Swapping side chains on a minibinder for a monooxygenase

The target is an antibiotic biosynthesis monooxygenase from Bacteroidota, possibly just one domain of it.

Target: MKKLTIVAKLKAQKGKESETRKALEALIPITLKEEGCLEYRLHVNTDNEGEFMFYENWTSHDLWQKHMNNTHLQDFVAKMDQFVDGDIDLSTWFEG

Starting binder: SPEKEKKLKKFQEKMTKKLLKEVKKLFKKYGKNSEKADKEKYKVYKKYLKEYKKFLEKHKIPEDSNFGMIQFILYVRRLVRKIKKEQ

Backbone model:
Amino acid sequence: MKKLTIVAKLKAQKGKESETRKALEALIPITLKEEGCLEYRLHVNTDNEGEFMFYENWTSHDLWQKHMNNTHLQDFVAKMDQFVDGDIDLSTWFEG
Amino acid sequence: SPEKEKKLKKFQEKMTKKLLKEVKKLFKKYGKNSEKADKEKYKVYKKYLKEYKKFLEKHKIPEDSNFGMIQFILYVRRLVRKIKKEQ
């Protein structure tokens, strides 16, 4: 199995930056306990405090897909319209 | 499997139509840019996530498949955003 790197970016609605940050931070301890999660770190854009990025590493694509079907992440996605602006920009990478 | 992929695609199309119809009703009732509509949309998304999970279980589609429930909701969110912008 190949290690999988994920870059996931999203932008808070104006005035919802703190709420969005807290919702994203709440995902970290739960996700770090998931099988195959090697790294799950939240970043904030240096020029825009409402723009966030997760840098993730997983032991395999299958275990990352299992994460993408977990209830805590489903709940976050179901709420997103309340505080996130637009889409999640999600990309997958192998180490080169 | 190609058979499971075809069943899932048909299910997704049916679910998308139903979900968009419910969201349009919420927009008509509460306004498309209201916090109440957004809170009610959360309940609608959760309802359809439960139906999606039951469908995957019924047809033995594994949780680690490429047919993620989150990707489906993200897709529907894009369609809802288009409807909001086209008013």

Nothing here is measured in a lab: every structure and every outcome is a computed prediction.

Problem: Real talk, is K60→N + R78→K bad news for binding?

Solution: No, the predicted news is neutral. Binder loop position 60 has no lasting target contact either way, and on helix 3, lysine keeps arginine's positive charge and its place against target D87. The starting design remains the parent, the running best on which each round builds.

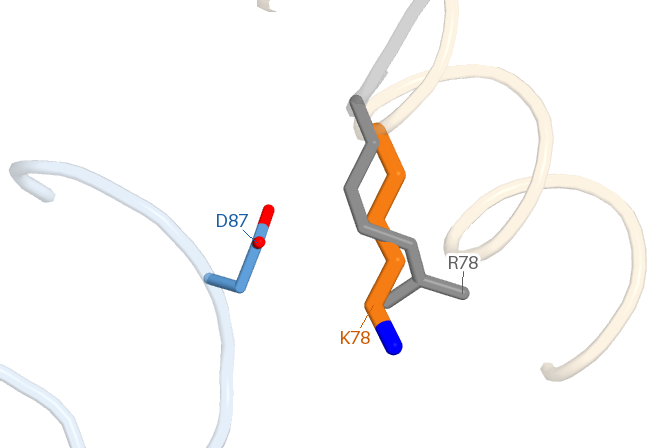
R78→K beside target D87, with the old side chain gray, the new one orange and target residues blue. Each close-up shows one of several predicted models, with close polar atoms joined by dashes; the text goes by what most predictions agree on, which may be fewer bonds.

Problem: Does Y42→F + Q71→M enhance binding?

Solution: No, it reduces predicted binding. On helix 2, phenylalanine still rests against target A78 and K79, but lacks the hydroxyl for tyrosine's hydrogen bond to target D75. On helix 3, methionine only grazes target M68, where glutamine fit snugly. Either loss could be responsible.

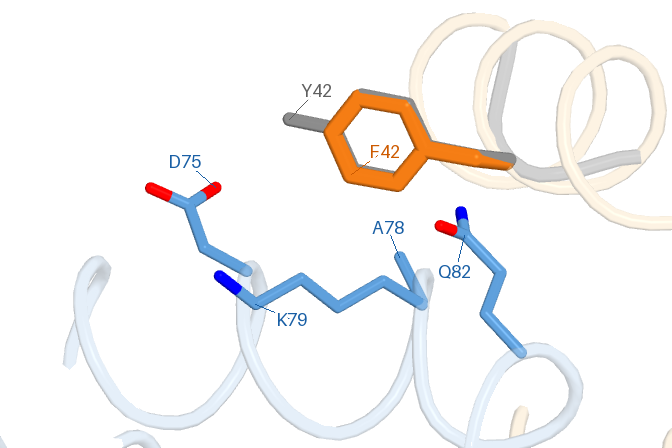
Y42→F with target D75, A78, K79 and Q82.

Problem: Would you expect K41→H + Y45→L to help the binder engage?

Solution: No, it should hinder engagement badly. Leucine still meets target A78, but histidine, shorter than lysine and mostly uncharged, loses the salt bridge to target D81. Binder L74 also leaves target M80 and I88, suggesting that these helix 2 swaps unsettle helix 3.

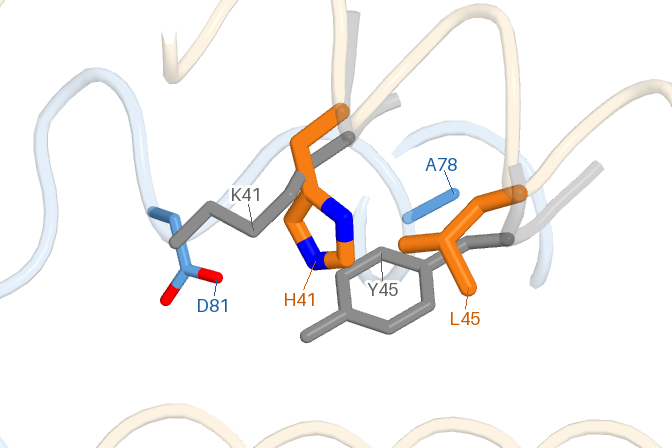
K41→H + Y45→L with target A78 and D81.

Problem: Is D64→E + R77→Y bad news for binding?

Solution: Yes, predicted binding suffers. The loop glutamate trades the like-charged target D62 for Q65, which looks harmless. Tyrosine keeps arginine's contacts with target M80 and D81 and its hydrogen bond to the target G86 backbone, but cannot form the D81 salt bridge. That missing charge is a plausible cause.

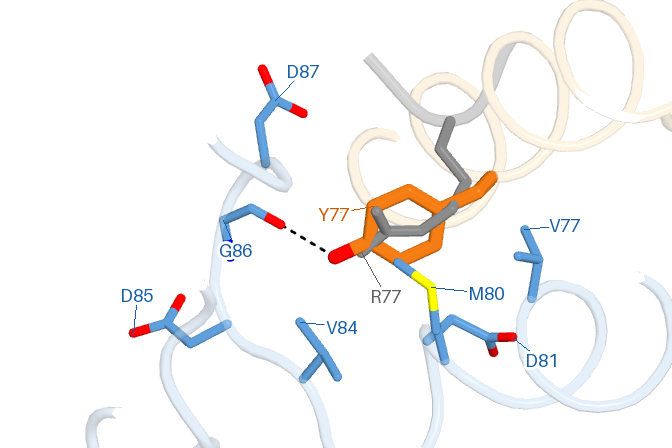
R77→Y with target M80, D81 and G86.

Problem: Does E63→A + N66→T strengthen binding?

Solution: No, modelled binding is about the same. Binder position 63 hydrogen-bonds to target N69 through a backbone interaction that survives with alanine. Position 66, in the same loop, only brushes target Q65 before and after.

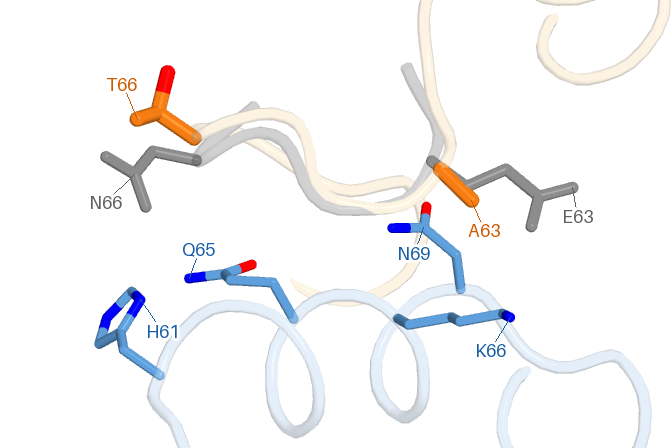
E63→A + N66→T with target H61, Q65 and N69.

Problem: Should L49→A + R77→N help engagement?

Solution: No, it is expected to hurt a great deal. Alanine gives up light helix 2 contacts with target Q74 and A78. Short, neutral asparagine loses both the salt bridge to target D81 and the hydrogen bond to G86, and hardly reaches M80. Position 77 seems to need length as well as charge.

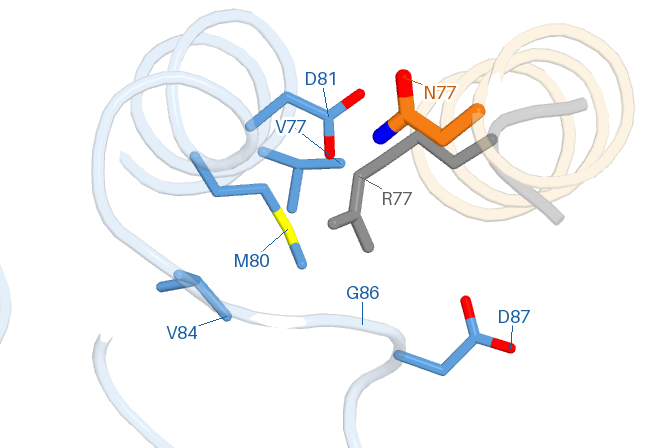
R77→N with target M80, D81 and G86.

Problem: Is Y42→F + I70→W bad news for binding?

Solution: Yes, predicted binding suffers severely, and the model finds no reliable placement for the binder. In the parent, I70 on helix 3 nestles among target M68, L73, Q74 and V77. Tryptophan may be too bulky for this largely hydrophobic patch, while phenylalanine again removes the hydroxyl that bonds to target D75.

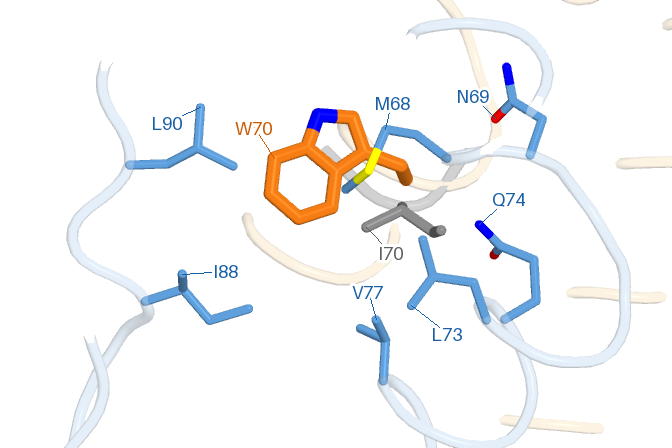
I70→W with target M68, L73, Q74 and V77.

Problem: Does D64→N + R81→S enhance binding?

Solution: No, predicted binding is essentially unaltered. Asparagine stays against target D62 without the like charge. Serine, on helix 3, drops arginine's contact with target G86 and its salt bridge to D87. Perhaps relief and loss cancel, or perhaps neither matters much.

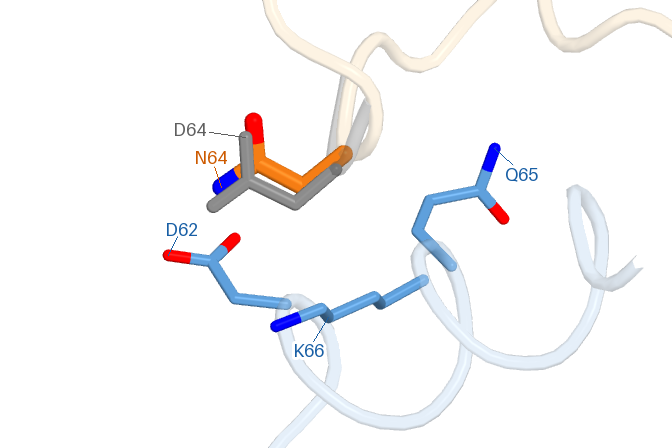
D64→N with target D62, Q65 and K66.

Problem: Would you expect K41→N + M69→Y to help?

Solution: No, it should hinder engagement. Asparagine offers target D81 only a neutral hydrogen bond in place of lysine's salt bridge. On helix 3, tyrosine leans on target Q74, but the backbone hydrogen bond to target N69 disappears. The new contacts apparently fail to repay the old.

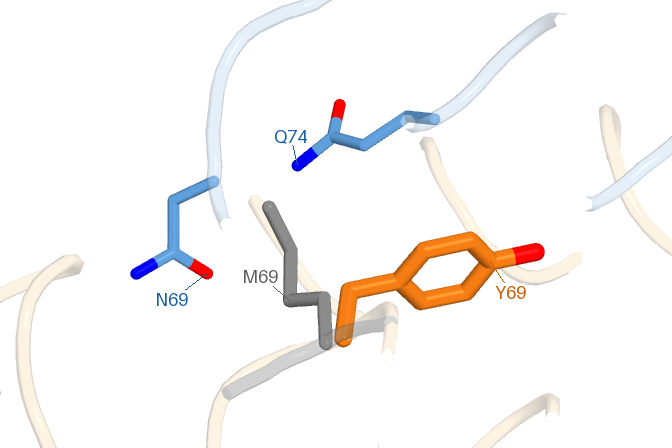
M69→Y with target N69 and Q74.

Problem: Is Y42→N + D64→R bad news for binding?

Solution: Yes, predicted binding falls steeply, leaving no trustworthy complex to inspect. Asparagine removes the ring that lay against target D75, A78 and K79. Arginine could in principle pair with target D62, so the lost ring is the likelier culprit, though neither swap is tested alone.

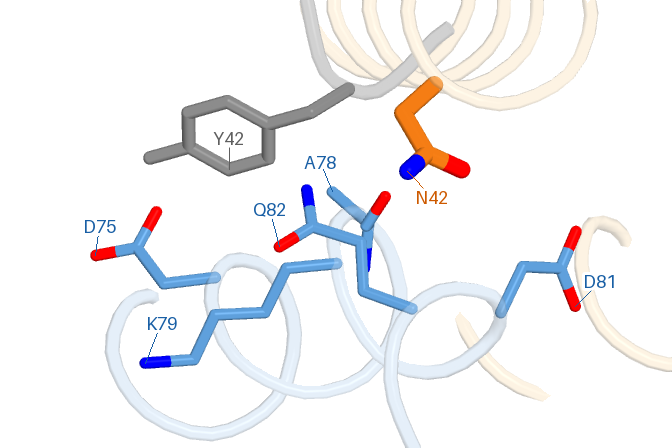
Y42→N with target D75, A78 and K79.

Problem: Does K41→Y + Q71→I improve binding?

Solution: No, it sharply reduces predicted binding, and the binder's placement becomes uncertain. Tyrosine cannot supply a positive charge for target D81, and branched isoleucine replaces the glutamine against target M68. Three different replacements for binder K41 have now accompanied a decline, which suggests that its charge matters.

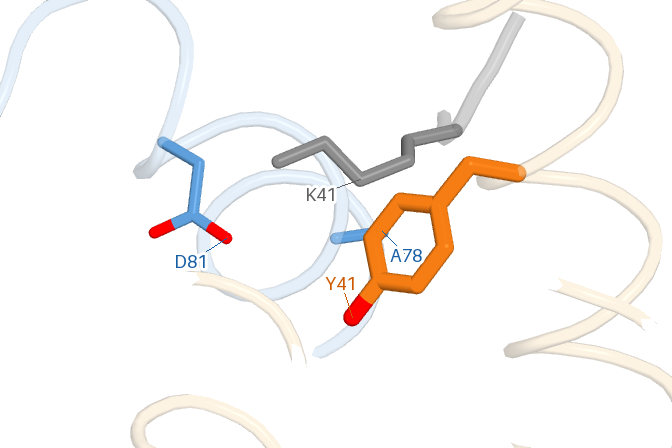
K41→Y with target A78 and D81.

Problem: Would you expect K53→E + I70→V to help the binder engage?

Solution: Yes, it should help, and this design becomes the parent. The contacts don't show why. Position 53 on helix 2 has no lasting target contact either way, and valine meets the same target M68, L73, Q74 and V77. One methyl group fewer may ease the fit, or the charge reversal may act indirectly.

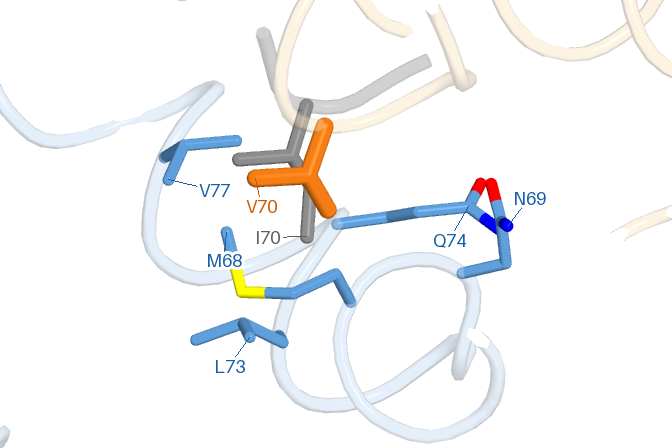
I70→V with target M68, L73, Q74 and V77.

Problem: Real talk, is V70→S + R77→E bad news for binding?

Solution: Yes, predicted binding suffers badly, with no dependable docking arrangement. Serine puts a small polar group where valine met a hydrophobic patch. Glutamate brings negative charge where the parent's arginine pairs with both target D81 and D87. Either could be enough.

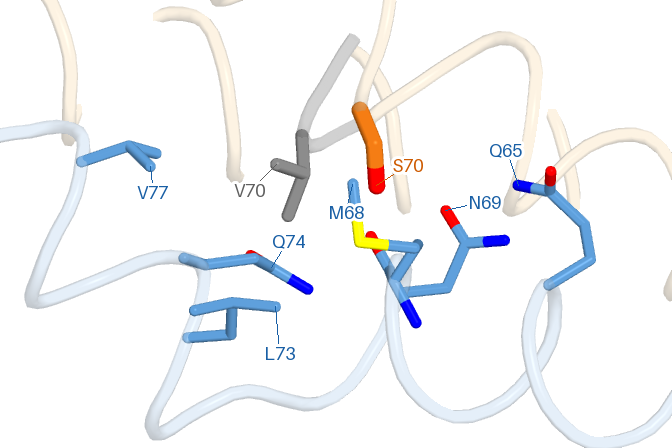
V70→S, laid onto the parent's pose, with target M68, L73, Q74 and V77.

Problem: Does D38→E + V70→I enhance binding?

Solution: No, it reduces predicted binding. On helix 2, glutamate loses aspartate's close fit against target D81 and Q82 while keeping the like charge near D81. Isoleucine touches the same four target residues as valine. The result fits a preference for valine, but the swap at 38 could also explain it.

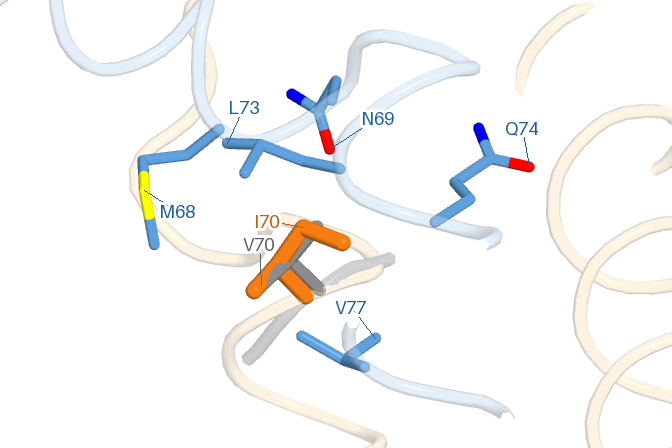
V70→I with target M68, L73, Q74 and V77.

Problem: Should E63→L + D64→L help engagement?

Solution: No, modelled engagement seems unaffected. Binder L63 keeps the backbone hydrogen bond to target N69 and now also rests against it, while L64 exchanges target D62 for K66. Shedding two negative charges changes little, so these loop positions appear tolerant.

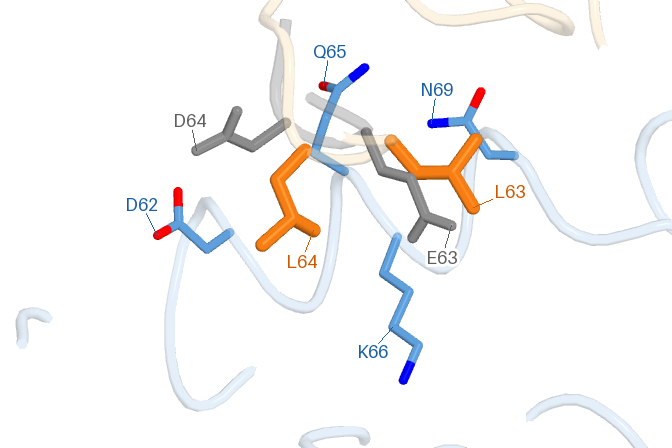
E63→L + D64→L with target D62, K66 and N69.

Problem: Is K46→E + Q71→N bad news for binding?

Solution: Yes, predicted binding drops a long way. On helix 2, glutamate turns a salt bridge with target D75 into a meeting of like charges. Asparagine, one carbon shorter than glutamine, loses the parent's hydrogen bond to target Q65 and scarcely reaches M68. Both probably contribute.

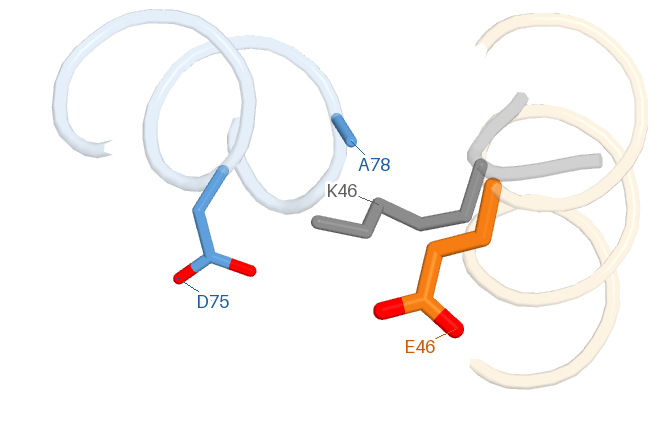
K46→E with target D75 and A78.

Problem: Does M69→P + R78→K enhance binding?

Solution: Yes, it enhances predicted binding, and both swaps are kept. Proline sits against target N69 and Q74. The backbone hydrogen bond to target N69 passes from binder position 69 to V70, and binder E53 gains a hydrogen bond to target Q74. Lysine stays against target D87 but loses the salt bridge, and binder Q71 leaves target M68. Since R78→K was part of a neutral pair earlier, proline is the likelier source of the gain, perhaps by steadying the start of helix 3.

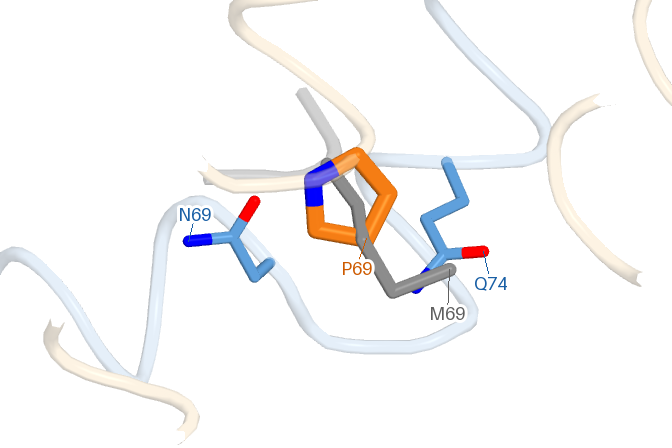
M69→P with target N69 and Q74.

That design is the overall best, carrying K53→E + M69→P + I70→V + R78→K. Its predicted binding is far better than the starting design's, and its interface is modelled with confidence.

Final binder: SPEKEKKLKKFQEKMTKKLLKEVKKLFKKYGKNSEKADKEKYKVYKKYLKEYEKFLEKHKIPEDSNFGPVQFILYVRKLVRKIKKEQ

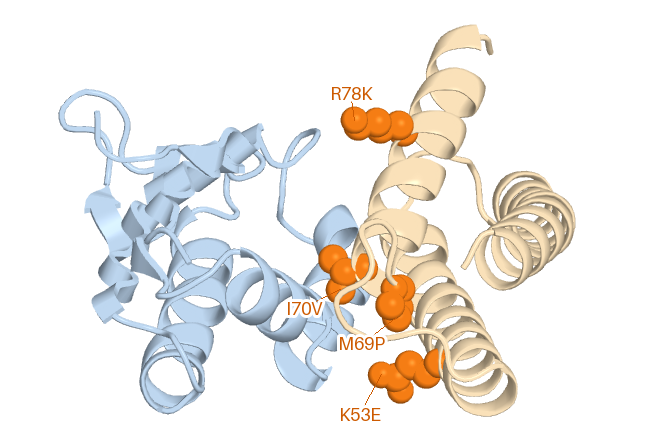
The final complex, target pale blue and binder pale orange, with side chains that differ from the start as orange spheres.

So what does this target want? Every round pairs two swaps, so the lessons for single positions are inferences. The predictions favor long, positive side chains facing its acids: binder K41 for target D81, K46 for D75, and R77 for D81 and D87. They favor tyrosine at binder 42, with a hydroxyl for target D75 and a ring for A78 and K79.

Against target M68, L73, Q74 and V77, they favor a compact hydrophobic residue at binder 70, with valine in the best designs. Binder I73 and L74 extend that contact over target V77 and I88, though neither is varied. Proline at 69 and glutamate at 53 appear to suit target Q74, while positions 60, 63, 64, 66, 78 and 81 tolerate at least some change.

The predictions argue against removing or reversing the positive charges at binder 41, 46 and 77, replacing Y42, or making position 70 bulky or polar. Binder Q71 also looks best left alone, since every pair that replaces it fares worse.